# Designing a minibinder against a Pseudomonas toxin 44 domain protein

The binder covered a mostly helical surface of the Bacterial toxin 44 domain-containing protein from Pseudomonas. On the target, one helix presented Y34 and Y38, another presented V77, R80, L84 and R88, and a loop carried two tryptophans, W99 and W100.

Target sequence: MANPITPPGVSVDENMATAFHKKNVLKAGSAFMYSWFYTQVRNRGPWDYKQISKEYEAFGNFHYGAVGIAAGFSEEVLLRAAGLAQTRAGTDKPEFGRWWGDAPFGDDPVDQYWIKKGISYARFRNY

The starting design, an 87-residue minibinder, met this surface mainly through its first and second helices.

Starting sequence: RLFRIYSSDPIVSELFALFAIIYQNDDGFDDDDPDFYFDDLVKFIKRKFPNYTLVNSSLTKDDKSFTMFIELKKDDETKTFFLELKR

The two are predicted to dock like this:
Amino acid sequence: MANPITPPGVSVDENMATAFHKKNVLKAGSAFMYSWFYTQVRNRGPWDYKQISKEYEAFGNFHYGAVGIAAGFSEEVLLRAAGLAQTRAGTDKPEFGRWWGDAPFGDDPVDQYWIKKGISYARFRNY
Amino acid sequence: RLFRIYSSDPIVSELFALFAIIYQNDDGFDDDDPDFYFDDLVKFIKRKFPNYTLVNSSLTKDDKSFTMFIELKKDDETKTFFLELKR
């Protein structure tokens, strides 16, 4: 699969390294890691790339998965949290299920696909 | 900033932390009531451990905090999940 279109001046590799460093070198605790990551990826946060342009939506999901793994979060929680966010936003559909249920956990299957690609990328990079 | 978690499962620990952060950051919405999430978390935990029996589930709230407590049991094995969140 070709890489998604990346916003100018943005490096997923740099952001993965930053997240990994906070977790593993600075030994940031779980509460801090969750608060920091949430602040970055939330709607209108610094890492909400679809706010720049819709063409970056795939990259945004890829980035979320990749950086989330580098930060030390589990794949299961990253995927389910995306579904919870979709449900809270009121943009879920019955066919997407529930965040606590089966895939795609209340999230759009296309978003889940790109999140998984980002997770795979981070794992390939040995995160 | 002010939450405490105990969990017999690392995934549930992550979910509890997520809920705590969401609740503290979205405190301005009526729909951020812990009751809104408590039932779904119980459903998730029961689905994750289908061979366990739910023997305790409680949500306690006051003006400044809420506490979730869930206990599953299978024979002599107990799984305990606890989240305390302060405003």

All structures and effects on binding described here came from a computer's assessment of predicted complexes, and none was measured. Each mutant was built on and compared with the best design so far, called the template.

## Helix 1 and the surface around target Y34

The first mutant combined L15M and A17L in helix 1. Binder L15 had rested against target V77 and W99, and A17 against target Y34. The modelled interaction got stronger, and both swaps entered the template. Methionine kept the same partners, while the new leucine reached target S30 and A31 as well as Y34. Covering more of that helix may have helped, although neither swap was tested alone.

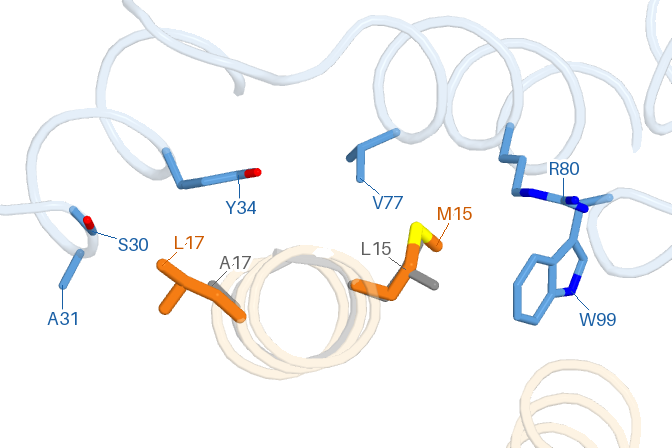
L15M and A17L, with old side chains in gray, new ones in orange, and target residues including A31, Y34, V77 and W99 in blue. Each close-up shows one of several predicted models, with close polar atoms joined by dashes; the text counts only contacts that most of the models share.

E14M in helix 1 came with D27P in a loop. Binder E14 had hydrogen-bonded to target Y34 and S74 and lain against V77, whereas D27 had no stable partner. The pair was predicted to impair binding and was dropped. Methionine still touched V77 and had a backbone hydrogen bond with Y34, but the bonds to S74 were gone, a plausible cause of the decline. Proline made no lasting contact.

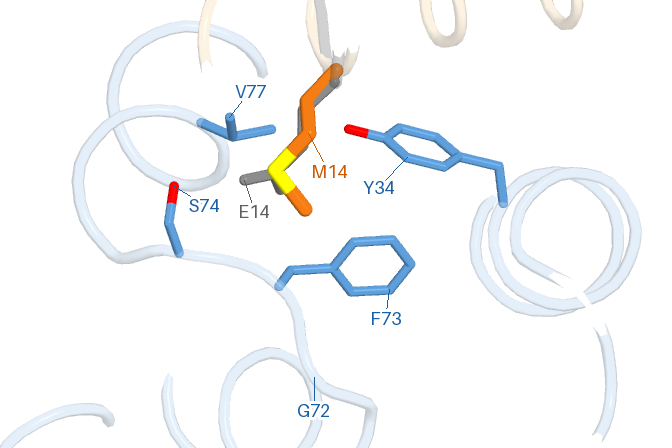
E14M beside target Y34, S74 and V77.

## Helix 2, the binder's loop and the target's tryptophans

The next mutant carried L17V and, in helix 2, D40W. Binder L17 had covered target S30, A31 and Y34, while D40 had sat against both target tryptophans and hydrogen-bonded to W100. The modelled interaction became far weaker. Valine reached only Y34, the new tryptophan lay against target L84, T87, R88 and W99, and binder L41 lost W99. The bulky ring may have disturbed the seating of helix 2, with the shorter valine adding to the loss.

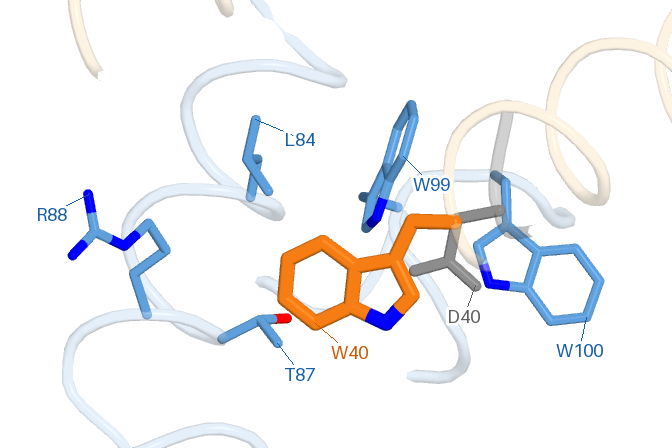
D40W among target L84, T87, R88, W99 and W100.

D27E changed the unengaged loop residue, and F44Y a helix 2 ring that had rested on target R80, W99 and W100. Predicted binding stayed about level, so the template was retained. Binder E27 touched target Y38, formed a salt bridge with R42 and made a backbone hydrogen bond to R88. Tyrosine kept the ring's partners and bonded to target E76. Such polar contacts may only have repaid the cost of shedding water.

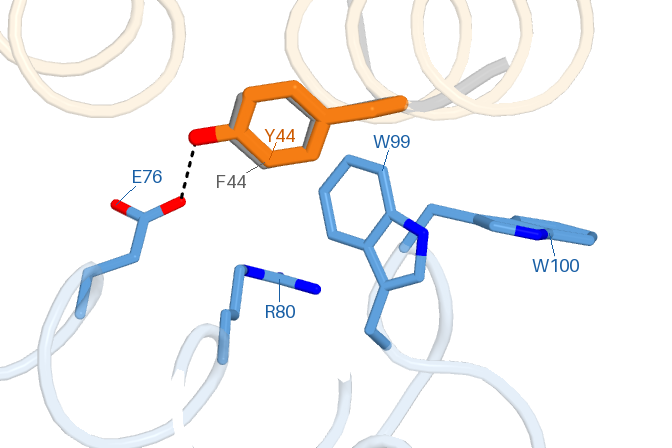
F44Y with target E76, R80, W99 and W100.

E14K and D40N replaced two binder acids, the first hydrogen-bonded to target Y34 and S74, the second to target W100. This mutant was predicted to impair binding severely. It could not be placed reliably on the target, so no new contacts could be read. Lysine cannot accept hydrogen bonds as glutamate does, which suggested one cause, but the asparagine may have contributed.

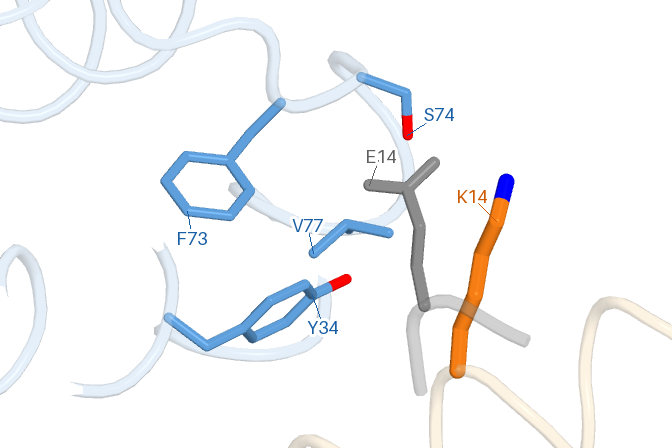
E14K with target Y34, F73, S74 and V77.

D40G and L41M altered neighbours in helix 2, where binder D40 had contacted both target tryptophans and L41 only W99. Together they were predicted to improve binding, and both were carried forward. Glycine merely grazed the tryptophans, and methionine stayed on W99. Binder F36 gained target T87 and W99, and binder I11 regained V77, a target contact lost in the first mutant. Removing the aspartate side chain possibly let the surrounding residues settle closer.

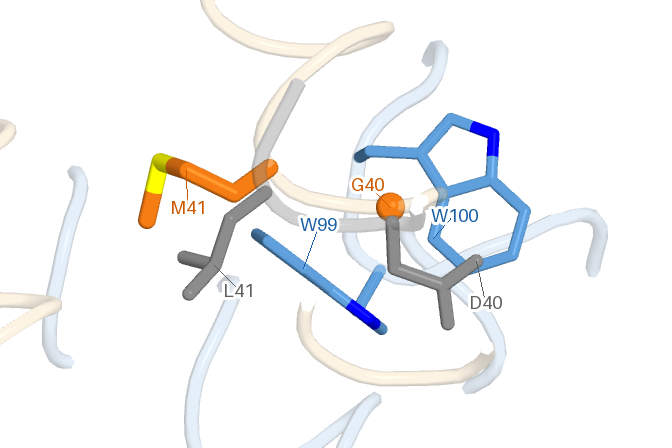
D40G and L41M next to target W99 and W100.

I22L was paired with G40L. Binder I22, in helix 1, had touched target Y38, and G40 had only skimmed the tryptophans. A much weaker modelled interaction resulted. Binder L22 added target L84 and L40 met target W100, but binder F36 lost L84 and T87, and I11 lost V77. Either leucine could have displaced F36, one by competing for L84 and the other by restoring bulk to helix 2.

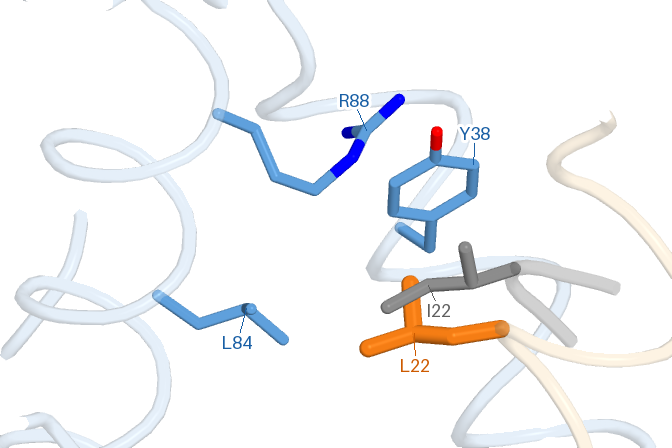
I22L near target Y38, L84 and R88.

D27P was then tried alone, at the loop position that lacked a regular target partner. The modelled interaction was essentially unchanged, and the swap was not kept. Proline likewise stayed clear of the target, although binder F36 picked up target R88 and a backbone hydrogen bond to W99. This pointed to E14M as the likelier cause of the earlier decline, albeit on a different template.

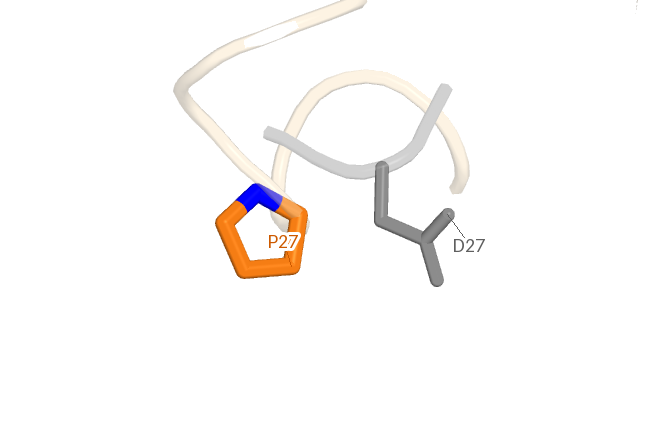
D27P, with no target residue near enough to be drawn.

M41I and R47V both lay in helix 2. Binder M41 had touched target W99, while R47 had lain along target W100 and G101 and formed a salt bridge with D102. The modelled interaction weakened. Isoleucine kept W99, but valine made no consistent contact, and binder I11 slipped off target V77. Losing the arginine's reach and charge was the simplest explanation.

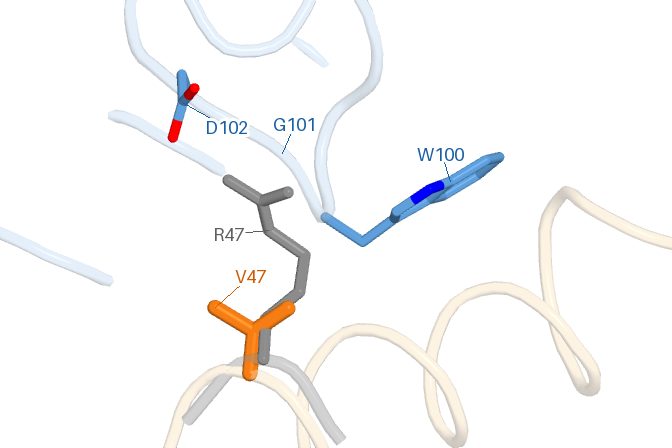
R47V with target W100, G101 and D102.

## The polar contacts around target R88

Y37A removed a helix 2 tyrosine that had leaned on target L84 and hydrogen-bonded to R88. This single swap was predicted to impair binding. Alanine made neither contact and only brushed target W99. A new backbone hydrogen bond from binder G28 to R88 apparently could not make up for the missing ring and hydroxyl.

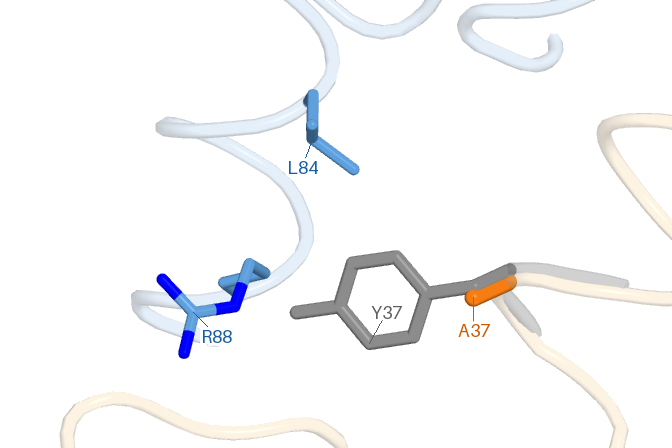
Y37A beside target L84 and R88.

D26L and D32P exchanged two binder aspartates. D26, in helix 1, had formed a salt bridge with target R88, while D32, in helix 2, had no persistent contact in this template. The mutant gave a weaker modelled interaction. Neither new residue engaged the target, and binder F36 lost target W99. The broken charge pair probably mattered, though proline could also have altered helix 2.

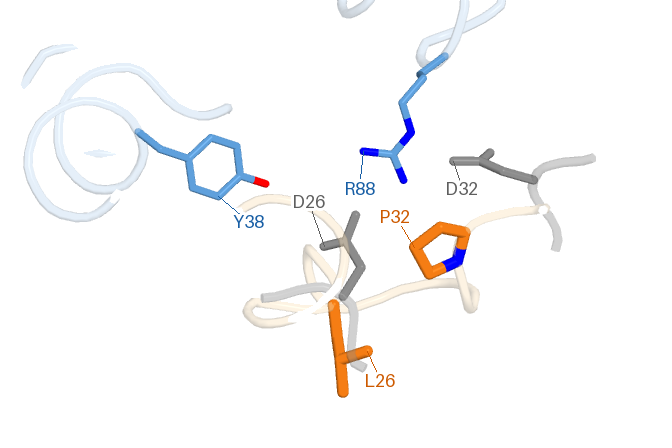
D26L and D32P with target Y38 and R88.

## The helix faces opposite target Y38 and W99

L17F came with M41S. Binder L17 had spanned target S30, A31 and Y34, and M41 had rested on target W99. Predicted binding hardly moved, and the template stood. Phenylalanine covered the same residues as leucine, while serine scarcely reached W99. Both positions may have been tolerant, or a gain at one may have masked a loss at the other.

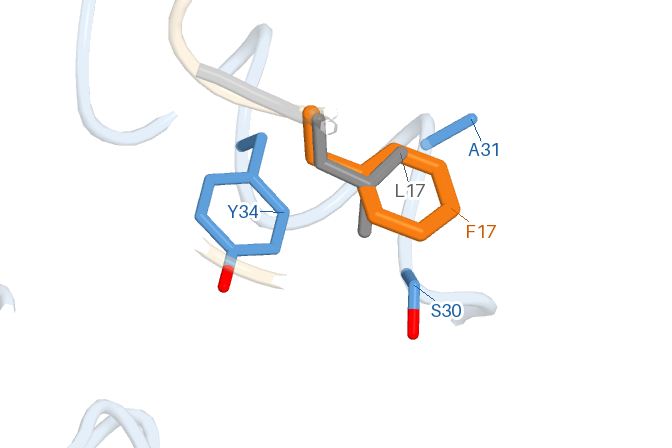
L17F against target S30, A31 and Y34.

N25L and G40W changed a helix 1 asparagine that had touched target Y38 and the glycine beside the target's tryptophans. They were predicted to impair binding greatly. Leucine contacted target S35 and Y38. Binder W40 took up target L84, T87, W99 and W100, while binder F36 lost L84, T87 and W99. The tryptophan seemed to have crowded F36 out, although the effect of N25L could not be separated.

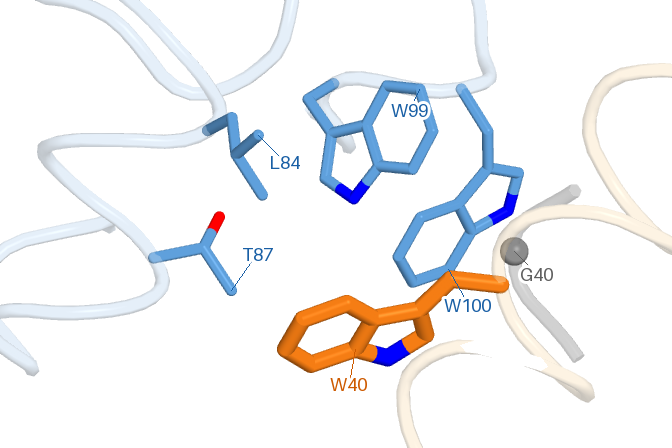
G40W among target L84, T87, W99 and W100.

I21Y was combined with Y37F. Binder I21 had sat against target Y34, S35 and Y38, and Y37 had touched target L84 and bonded to R88. The modelled interaction got weaker. Binder Y21 left Y38 and hydrogen-bonded to the backbone of target A31, while binder L17 lost S30 and A31 and binder F19 lost L84. F37 touched target L84 and W99 but lacked the hydroxyl for R88, which paired with binder D33. Crowding along helix 1 and the missing hydroxyl were both plausible causes.

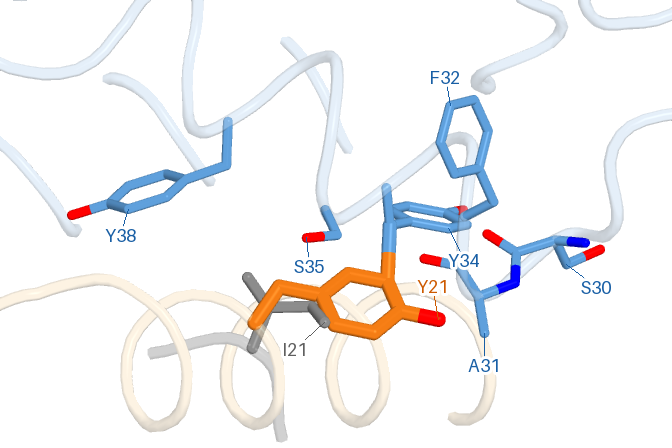
I21Y with target A31, Y34, S35 and Y38.

Y37Q and F44W replaced two helix 2 aromatics, the first in contact with target L84 and R88, the second with target R80, W99 and W100. The swaps were predicted to impair binding. Glutamine bonded to W99 instead of R88, and binder F36 shifted from target L84 and T87 to R98. The new tryptophan kept the old ring's partners and added a hydrogen bond to target E76. Given the Y37A result, losing the tyrosine seemed the likelier cause.

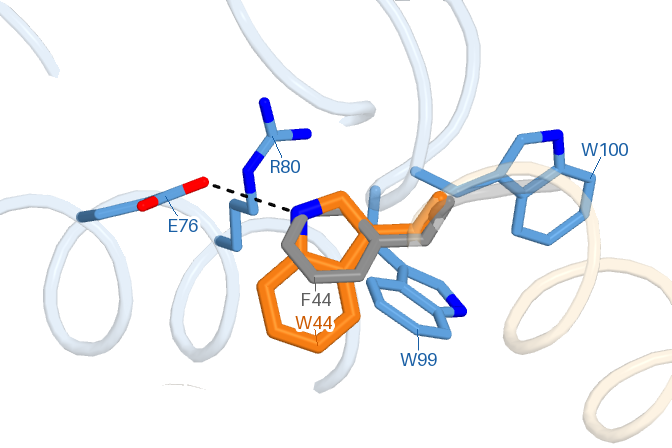
F44W beside target E76, R80, W99 and W100.

I21A shortened the helix 1 side chain that had lain against target Y34, S35 and Y38. The modelled interaction grew stronger, and this mutant became the template. Alanine still touched Y34 and Y38. Binder N25 gained a hydrogen bond to S35 and contact with target T39, and binder F3 met target A31, although L17 lost target S30. The smaller residue probably allowed the two helices a closer fit.

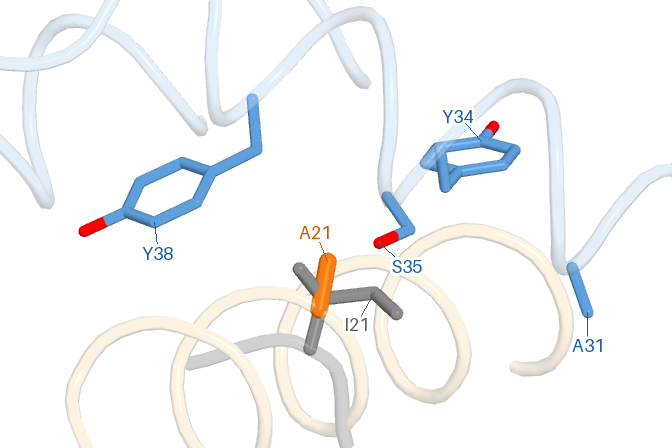
I21A facing target A31, Y34, S35 and Y38.

F44L exchanged the binder ring that had rested on target R80, W99 and W100. It made little difference to predicted binding and was not adopted. Leucine kept R80 and W100 but not W99. Binder R47 traded its hydrogen bond to the W100 backbone for packing against that residue, and binder D32 paired with target R88. An aromatic ring thus appeared dispensable here.

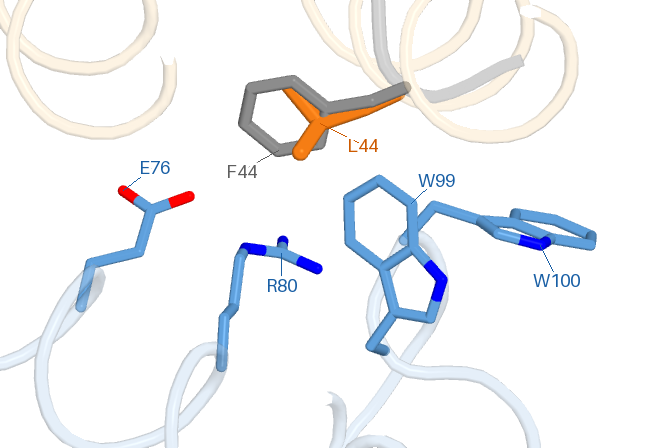
F44L with target E76, R80, W99 and W100.

## The whole interface

The best design was the template produced by I21A, which also carried L15M, A17L, D40G and L41M. Its modelled interaction was far stronger than that of the starting design, and its interface was predicted with confidence.

Final sequence: RLFRIYSSDPIVSEMFLLFAAIYQNDDGFDDDDPDFYFDGMVKFIKRKFPNYTLVNSSLTKDDKSFTMFIELKKDDETKTFFLELKR

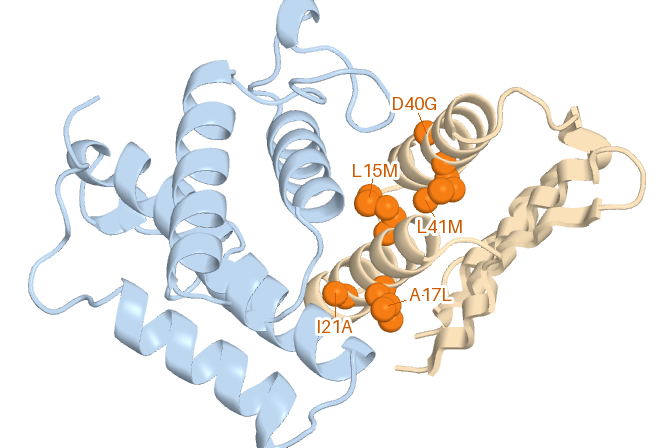
The final complex, with the target in pale blue, the binder in pale orange and the side chains that differ from the start as orange spheres.

On binder helix 1, the predictions favored glutamate at 14 for hydrogen bonds to target Y34 and S74, and alanine at 21 against Y34 and Y38. Hydrophobic residues surrounded these: binder M15 and L17, adopted together, and the original L18, F19 and I22. Aspartate at 26 supplied a negative charge for target R42 and R88.

On helix 2, they favored tyrosine at 37 for target L84 and R88, and arginine at 47 for target D102. Glycine at 40, introduced with methionine at 41, seemed to leave binder F36 room to reach target L84, T87 and W99. Position 44 accepted either phenylalanine or leucine.

The predictions argued against removing binder Y37 and, on evidence from paired swaps only, against bulk at 40, tyrosine at 21, and replacing E14, D26 or R47. Extra polar contacts from positions 27 and 44 brought no predicted gain.